An antibody binding this site on a Dabb family protein from Bacillota faces a mostly helical surface where glutamates and an arginine lie among small hydrophobic side chains. It must cover the nonpolar patches while accommodating charges of both signs.

Target sequence: MMVKHLVSWKFKPELSEEQKAAVAAEFNERLQAVKAVAEGVVDVKVIAPPLPTSSADIVLDSTFVSAEALAAYQVHPGHVEAVGVCVKPYLTDRTCCDYECE

Starting antibody Fv: VH: QVQLQQPGAELVKPGASVKLSCKASGYTFAGGRVHWVKQRPGRGLEWIGRINLNSETTAYNEKFKSKATLQVDKPSSTAYMQLSSLTSEDSAVYYCARETLGGGMALDYWGQGTTLTVSS VL: QAVVTQESALTTSPGETVTLTCRSSTGAVDEDHYANWVQEKPDHLFTGLIGGTLNRDPGVPARFSGSLIGDKAALTITGGQTEDEAIYFCALYELMKLVFGGGTKLTVL

Computed backbone of the complex, before any changes:
Amino acid sequence: MMVKHLVSWKFKPELSEEQKAAVAAEFNERLQAVKAVAEGVVDVKVIAPPLPTSSADIVLDSTFVSAEALAAYQVHPGHVEAVGVCVKPYLTDRTCCDYECE
Amino acid sequence: QVQLQQPGAELVKPGASVKLSCKASGYTFAGGRVHWVKQRPGRGLEWIGRINLNSETTAYNEKFKSKATLQVDKPSSTAYMQLSSLTSEDSAVYYCARETLGGGMALDYWGQGTTLTVSS
Amino acid sequence: QAVVTQESALTTSPGETVTLTCRSSTGAVDEDHYANWVQEKPDHLFTGLIGGTLNRDPGVPARFSGSLIGDKAALTITGGQTEDEAIYFCALYELMKLVFGGGTKLTVL
């Protein structure tokens, strides 16, 4: 059974559209760099913006071969750094859903 | 051991272009970034930009967006910076510096720099 | 654009502790600026000392430490040595782009 790690946020209200685009691009780039060196990462996508019907501003849609692979990915120094650089200063209202899939 | 190898000097004429190289060895090239920095006497350091070695995405200092183009050749582990439409203001020492994935955003190893002289 | 400001010059003596500071024109320097400290010695020899504000790069002597003091990043050299005479640059990440300070020339007499 694979694992989906689905996370959503809103941008902090003071960010310009240019800043939002920069944050999203940086976050995606950093997470792709970790995927390139981590095991068991099937896919990682940063979606910004999602469709207009969405309540969130930015979505992480990721898939792992196991919960162990997800846990290892999340503690990888590159991932920790990506969160510190892109999430903590610029994003709020985190919602996370982890579930098993095929 | 980590090394960033740069040619020592380049002599070019005004109006030309030049492509400066930065060959990495002694570490895993993928996943990190290479930064480029300009130094002129008495003017400190200016950040030009950086390139991600895996995705090849770039970020530039606005001052250099029309001057510099950053590239990577993954098979040779070499980063490149092309400088166009050279003038005397481009005469400087140019450094590359590495940032490793998860390394605390540090520029820990630097090349020895290439001295670019733009002269007629 | 952000301007990063450092002391132009400082003088110290062997065995003394000296602190260099790094200020941003955009506001208080915090851990989200990921302050870098680099040392330039003669003949353009650059060495990274500190990254991420606090983290000593591998192989850097323990007398070098990074911190936040007030609204500035700081580099402290505890028990300075004559070989520490150099120019010290800080750099801050501002909206994911790097900005260098003007550099501090440290003289050890």
């Amino acid at each position: 059974m694979m694992v989906k790690h689905l996370v959503s946020w809103k941008f902090k209200p003071e960010l310009s559209e240019e800043q939002k685009a920069a944050v999203a691009a940086e976050f995606n780039e950093r997470l792709q760099a970790v995927k390139a060196v981590a095991e068991g990462v099937v896919d990682v996508k940063v979606i910004a913006p999602p469709l207009p019907t969405s309540s969130a501003d930015i979505v992480l849609d990721s898939t792992f071969v196991s919960a162990e692979a997800l846990a290892a990915y999340q503690v990888h120094p590159g991932h920790v750094e990506a969160v510190g650089v892109c999430v903590k200063p610029y994003l709020t209202d985190r919602t996370c859903c982890d579930y098993e899939c095929e | 051991q980590v090394q960033l190898q740069q040619p020592g000097a380049e002599l070019v004429k005004p109006g030309a272009s030049v492509k400066l190289s930065c060959k990495a060895s002694g570490y895993t090239f993928a996943g990190g970034r290479v930064h480029w920095v300009k130094q002129r006497p008495g003017r400190g350091l200016e950040w030009i930009g950086r390139i991600n070695l895996n995705s090849e995405t770039t970020a530039y200092n606005e001052k250099f967006k029309s001057k510099a183009t950053l590239q990577v050749d993954k098979p040779s582990s070499t980063a490149y910076m092309q400088l166009s439409s050279l003038t005397s203001e481009d005469s400087a020492v140019y450094y590359c510096a590495r940032e490793t994935l998860g390394g605390g955003m540090a520029l820990d190893y630097w090349g020895q720099g290439t001295t670019l002289t733009v002269s007629s | 654009q952000a301007v990063v400001t450092q002391e132009s010059a400082l003088t110290t003596s062997p065995g003394e502790t000296v602190t260099l500071t790094c200020r941003s024109s955009t506001g208080a320097v915090d851990e989200d600026h990921y302050a870098n400290w680099v040392q330039e010695k003669p003949d353009h020899l650059f060495t990274g000392l500190i990254g991420g504000t606090l983290n000593r790069d591998p192989g850097v002597p323990a007398r070098f430490s990074g911190s936040l003091i007030g609204d500035k990043a700081a580099l402290t050299i505890t028990g300075g040595q004559t070989e520490d005479e150099a120019i010290y640059f800080c750099a801050l990440y501002e909206l994911m782009k790097l900005v260098f300070g003007g550099g501090t020339k440290l003289t050890v007499l």

All structures and binding effects are computed, not measured. Numbering is sequential along each chain.

Initially, heavy-chain Arg33 and Arg50 form salt bridges with target Glu26 and Glu29, and heavy-chain Glu99 pairs with target Arg30. The CDR-H3 backbone hydrogen-bonds to target Glu81, while the light chain covers target Val85, Pro89 and Tyr90.

The first design combines light-chain Asp32Lys (CDR-L1) and Leu95Arg (CDR-L3), and predicted binding is essentially unchanged. Lysine rests against target Pro89 as aspartate did, while arginine gives up leucine's packing on target Gln19 and Tyr90. Neither mutation is kept.

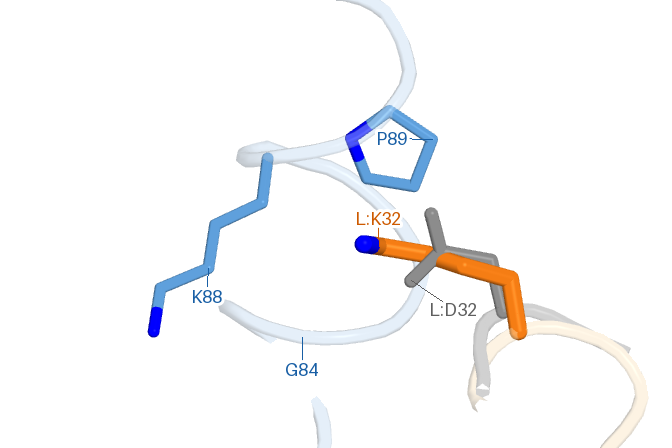
Light-chain Asp32Lys near target Lys88 and Pro89, with the old side chain gray, the new one orange and target residues blue. Throughout, dashed lines are the polar contacts of just the one model drawn; a bond that most other predictions lack is treated as absent in the text.

With light-chain Asp32Arg and Leu95Met, predicted binding is stronger. Arginine still lies against target Pro89, and the flexible, nonpolar methionine preserves packing on target Gln19 and Tyr90. These unchanged partners do not explain the gain. Both mutations are carried forward in the best design so far.

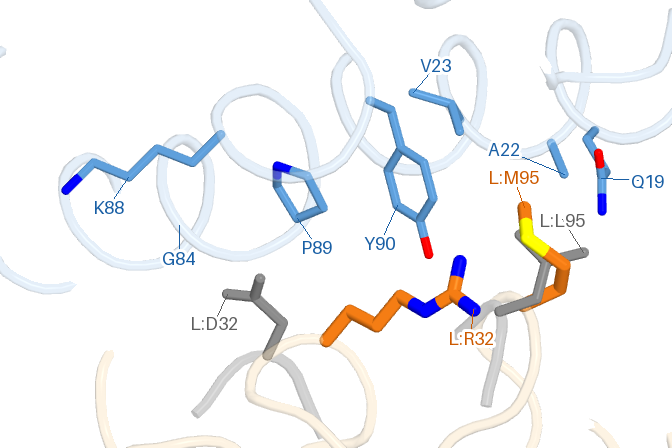
Light-chain Leu95Met and Asp32Arg with target Gln19, Pro89 and Tyr90.

Heavy-chain Ser55Asn (CDR-H2) and Gly103Phe (CDR-H3) leave the complex about as stable, by the model. Position 55 remains marginal to target Glu29. Phenylalanine only grazes target Val37 and Glu81, losing glycine's backbone hydrogen bond to the latter, and the antibody shifts. The pair is dropped.

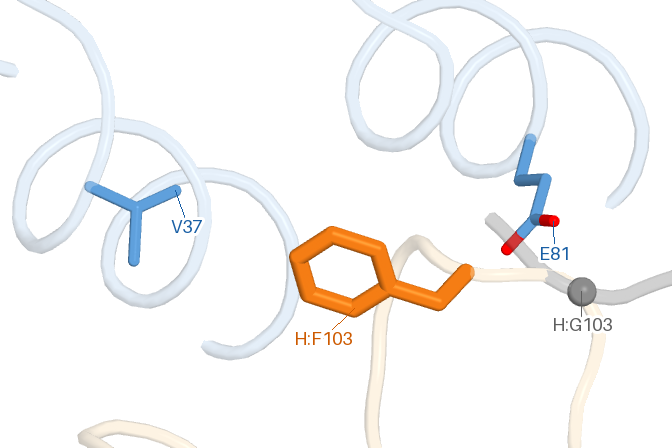
Heavy-chain Gly103Phe beside target Val37 and Glu81.

Heavy-chain Leu101Tyr with light-chain Arg32Val is predicted to destabilize the complex greatly. Leucine sat against target Ala33, Val34, His76 and Gly78. Tyrosine instead lies along target Glu29, Arg30 and Ala33 and hydrogen-bonds to Glu29, which loses its salt bridges to heavy-chain Arg33 and Arg50. Valine retains contact with target Pro89. Both mutations are discarded.

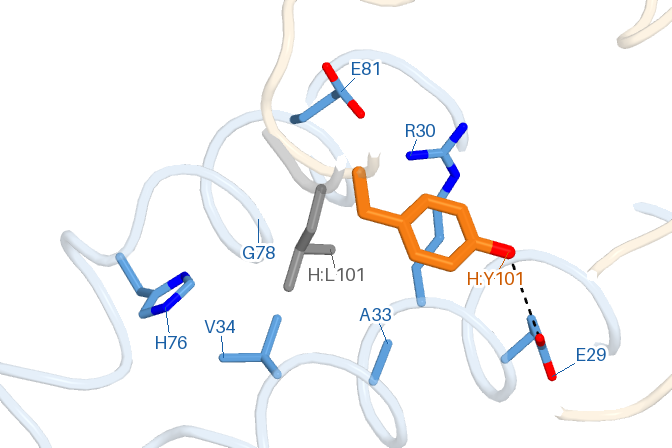
Heavy-chain Leu101Tyr among target Glu29, Arg30, Ala33, Val34 and His76.

A design carrying heavy-chain Leu101Gly and Gly103Thr is much less likely to bind, by the model, and is set aside. Glycine has no side chain to fill leucine's hydrophobic patch, and heavy-chain positions 102 and 103 both lose their backbone bonds to target Glu81. Lost packing and an altered loop plausibly contribute together.

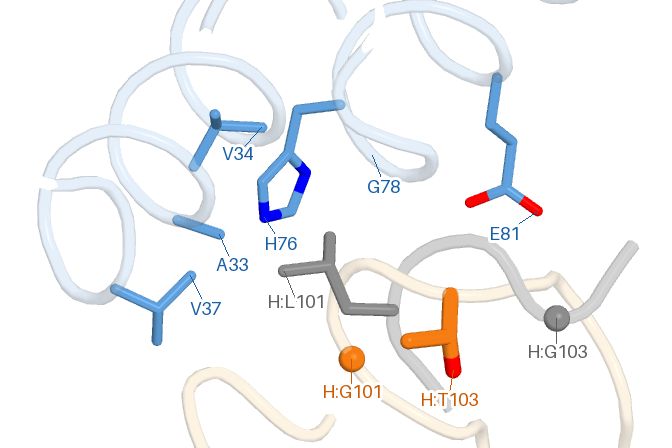
Heavy-chain Leu101Gly and Gly103Thr with target Ala33, Val34, His76 and Glu81.

Pairing heavy-chain Thr100Ile with Leu101Tyr makes little difference to predicted binding, and neither is adopted. Isoleucine brushes target Glu81, where threonine had no steady contact. Tyrosine again bonds to target Glu29, and the same salt bridges break. That rearrangement alone therefore cannot explain the earlier tyrosine design's decline; the accompanying mutation appears to matter.

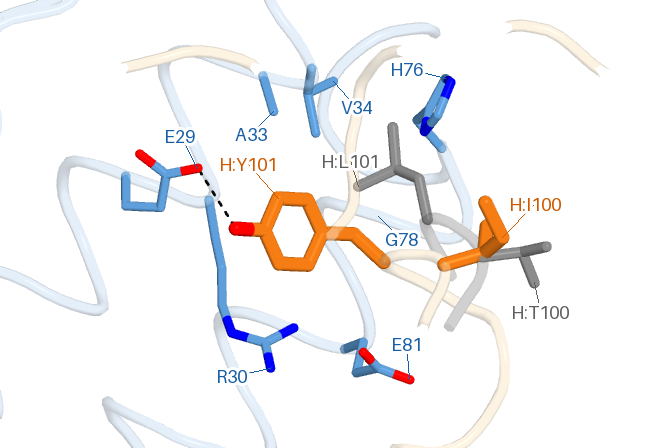
Heavy-chain Leu101Tyr and Thr100Ile with target Glu29, Arg30, Ala33 and Glu81.

For heavy-chain Leu101Asn and Gly104Leu, predicted binding stays about level. The polar asparagine leaves leucine's patch for target Pro77 and Glu81. The new leucine keeps the backbone bond to target Glu81 and adds packing on target Gly84, possibly compensating. The best design so far stands.

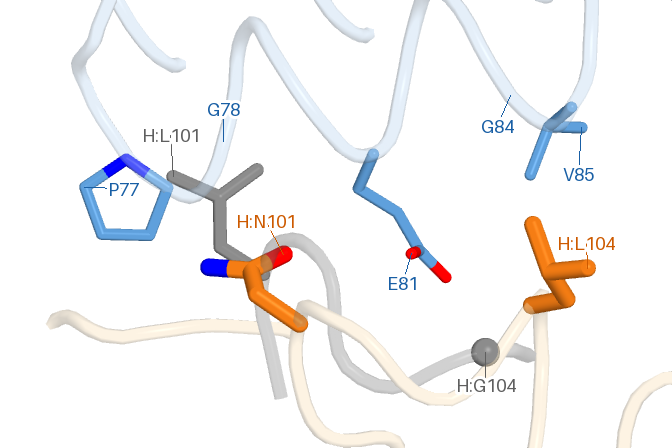
Heavy-chain Leu101Asn and Gly104Leu near target Pro77, Glu81 and Gly84, with the old binder laid onto the new pose.

Light-chain Tyr34Arg and Met96Phe are predicted to stabilize the complex. Arginine loses tyrosine's hydrogen bonds to the backbone of target Gly84 and Val85 but still packs on Val85. Phenylalanine keeps methionine's contacts with target Val23, Glu26, Val85 and Tyr90 and also reaches target Ala22. A broad ring may fill this largely nonpolar surface better, although its effect is not isolated. Both join the best design so far.

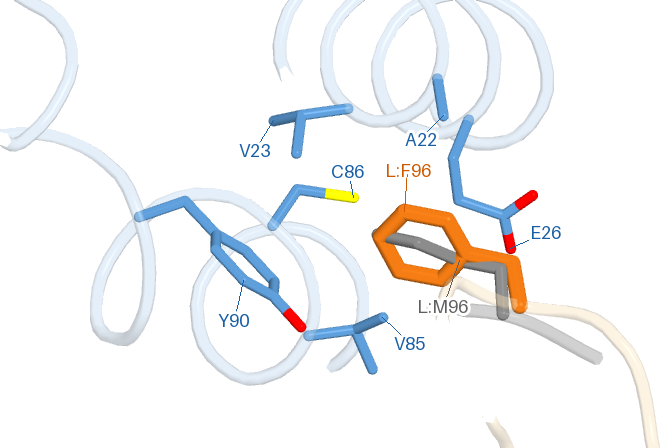
Light-chain Met96Phe with target Ala22, Val23, Glu26, Val85 and Tyr90.

With heavy-chain Arg50Gly and Leu101Arg, predicted binding is far weaker. Glycine removes the salt bridges from position 50 to target Glu26 and Glu29. The new arginine abandons leucine's hydrophobic patch and scarcely reaches target Glu81, which loses backbone bonds from CDR-H3. Either mutation could be costly, and neither is retained.

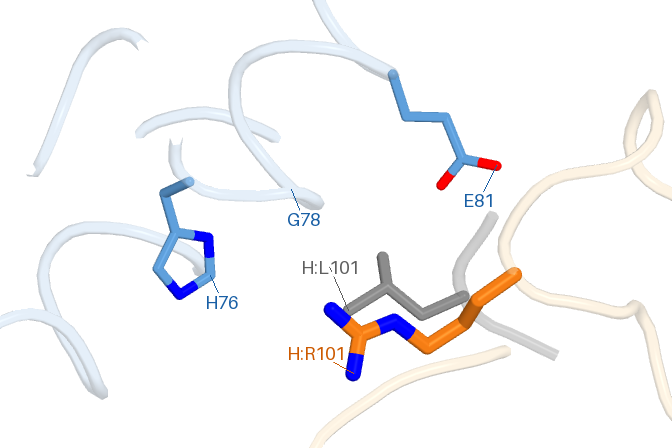
Heavy-chain Leu101Arg near target His76, Gly78 and Glu81, with the old binder laid onto the new pose.

Heavy-chain Arg33Val (CDR-H1) and light-chain Phe96Asp make the antibody much less likely to bind, by the model, and are rejected. No reliable binding arrangement emerges, so new contacts cannot be assigned. Chemically, valine cannot replace arginine's salt bridges to target Glu26 and Glu29, and aspartate would put a negative charge on a hydrophobic patch beside Glu26.

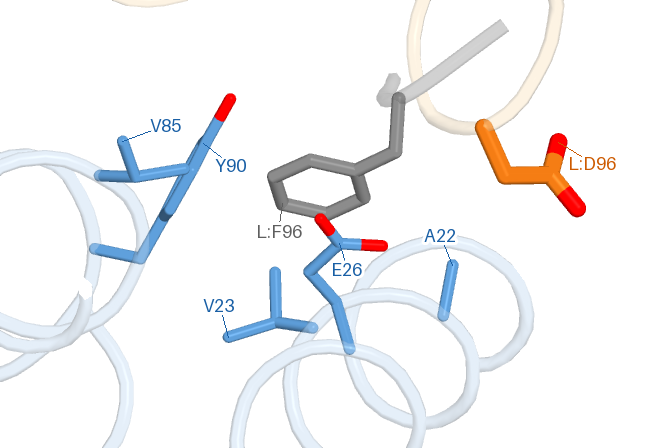
Light-chain Phe96Asp with target Val23, Glu26, Val85 and Tyr90.

The combination of heavy-chain Gly31Lys and light-chain Met95Arg is predicted to destabilize the complex substantially. Heavy-chain position 31 stays peripheral, grazing target Val37 instead of Ala33. Arginine gains a salt bridge to target Glu18 but loses methionine's packing on target Tyr90. Arginine here was tolerated in the first design, so the cost seems to depend on context. The pair is not kept.

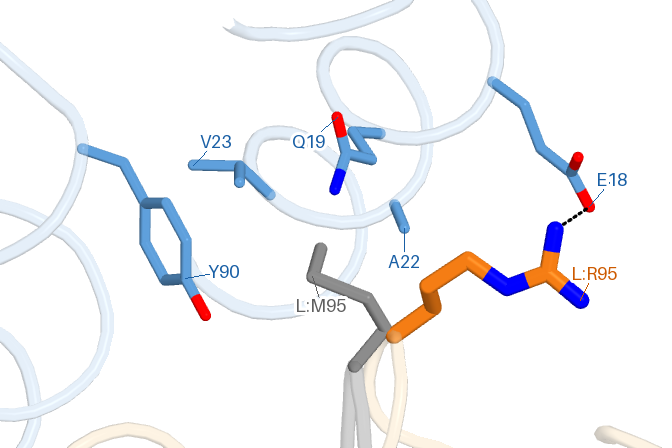
Light-chain Met95Arg with target Glu18, Gln19 and Tyr90.

Heavy-chain Gly102Leu and light-chain Arg32Asn have no clear effect on predicted binding and are not adopted. Leucine packs on target Ala33, Val34, Val37 and His76, while heavy-chain positions 102 to 104 lose their backbone bonds to target Glu81, perhaps an even exchange. Asparagine keeps target Pro89, giving up both arginine's contact with target Tyr90 and its proximity to the like-charged target Lys12.

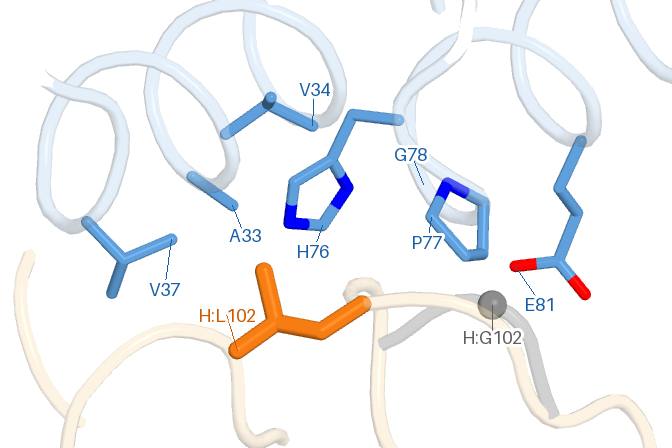
Heavy-chain Gly102Leu among target Ala33, Val34, Val37, His76 and Glu81.

When heavy-chain Leu101Ile accompanies light-chain Phe96Gly, predicted binding is weaker. Isoleucine keeps target Ala33 and Gly78 but trades Val34 and His76 for Val37. Glycine forfeits all of phenylalanine's packing, which is the likelier cause, though the two effects are not separated. The best design so far is unchanged.

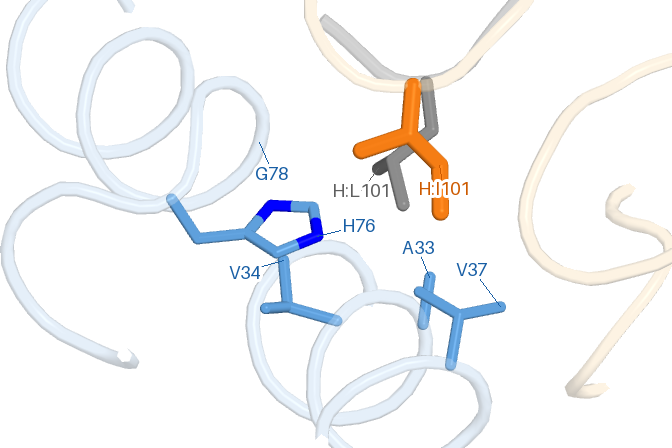
Heavy-chain Leu101Ile with target Ala33, Val34, Val37, His76 and Gly78.

Heavy-chain Asn54Glu and Met105Thr leave predicted stability much as it was. Glutamate loses asparagine's contact with target Ala36, and the shorter threonine loses methionine's packing on target Arg30 and Val85 and its backbone bond to target Glu81. These contacts appear dispensable, but the mutations are not retained.

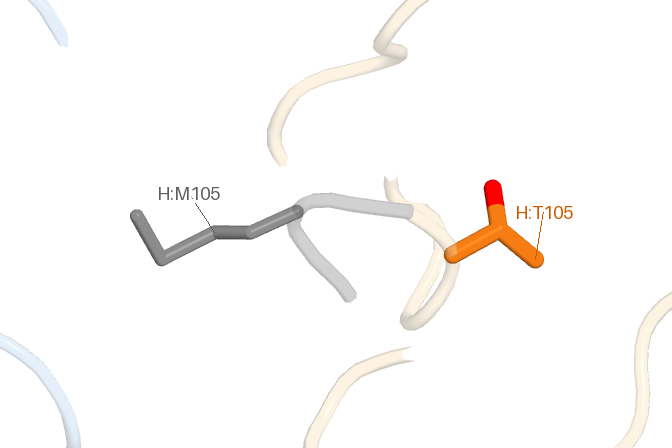
Heavy-chain Met105Thr, with the old binder laid onto the new pose and no target residue close enough to draw.

With heavy-chain Arg33Lys and light-chain Phe96Asp, the model finds binding far less likely, and both are discarded. Lysine keeps the salt bridge to target Glu26 but misses Glu29, and heavy-chain Arg50 loses target Glu26. Aspartate makes no steady contact. Preserving the positive charge at heavy-chain position 33 does not rescue the design, consistent with aspartate being poorly suited to phenylalanine's site.

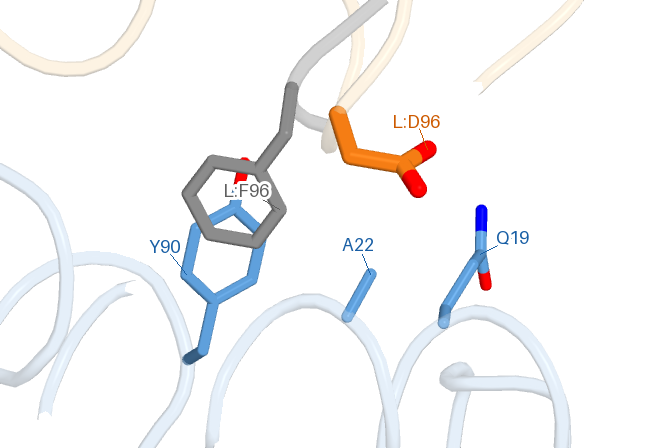
Light-chain Phe96Asp near target Gln19, Ala22 and Tyr90, with the old binder laid onto the new pose.

The best design overall carries light-chain Asp32Arg, Tyr34Arg, Leu95Met and Met96Phe. Its predicted binding is far stronger than that of the starting antibody, and its interface is modelled with confidence.

Final sequence: VH: QVQLQQPGAELVKPGASVKLSCKASGYTFAGGRVHWVKQRPGRGLEWIGRINLNSETTAYNEKFKSKATLQVDKPSSTAYMQLSSLTSEDSAVYYCARETLGGGMALDYWGQGTTLTVSS VL: QAVVTQESALTTSPGETVTLTCRSSTGAVDERHRANWVQEKPDHLFTGLIGGTLNRDPGVPARFSGSLIGDKAALTITGGQTEDEAIYFCALYEMFKLVFGGGTKLTVL

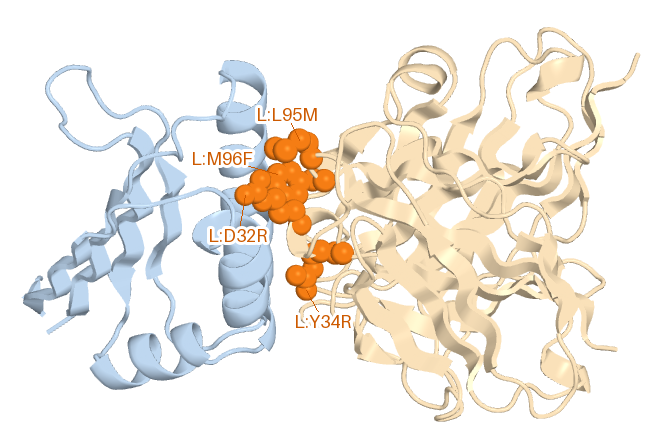
The final complex, with the target pale blue, the antibody pale orange and side chains that differ from the start as orange spheres.

The predictions favor a large hydrophobic side chain at light-chain position 96, covering target Ala22, Val23, Val85 and Tyr90, and methionine at light-chain position 95 against target Gln19 and Tyr90. Arginines at light-chain positions 32 and 34 accompany the gains, but contribute packing rather than salt bridges in the final complex. On the heavy chain, the favored arrangement keeps Arg33 and Arg50 facing target Glu26 and Glu29, Glu99 paired with target Arg30, and Leu101 on the patch around target Ala33 and Val34. Glycines at heavy-chain positions 102 to 104 offer their backbone to target Glu81, although some larger replacements are tolerated.

The predictions disfavor designs that place aspartate or glycine at light-chain position 96, replace heavy-chain Arg33 or Arg50, or put glycine or arginine at heavy-chain position 101. Because every mutation is tested with a partner, these preferences for individual positions remain inferences.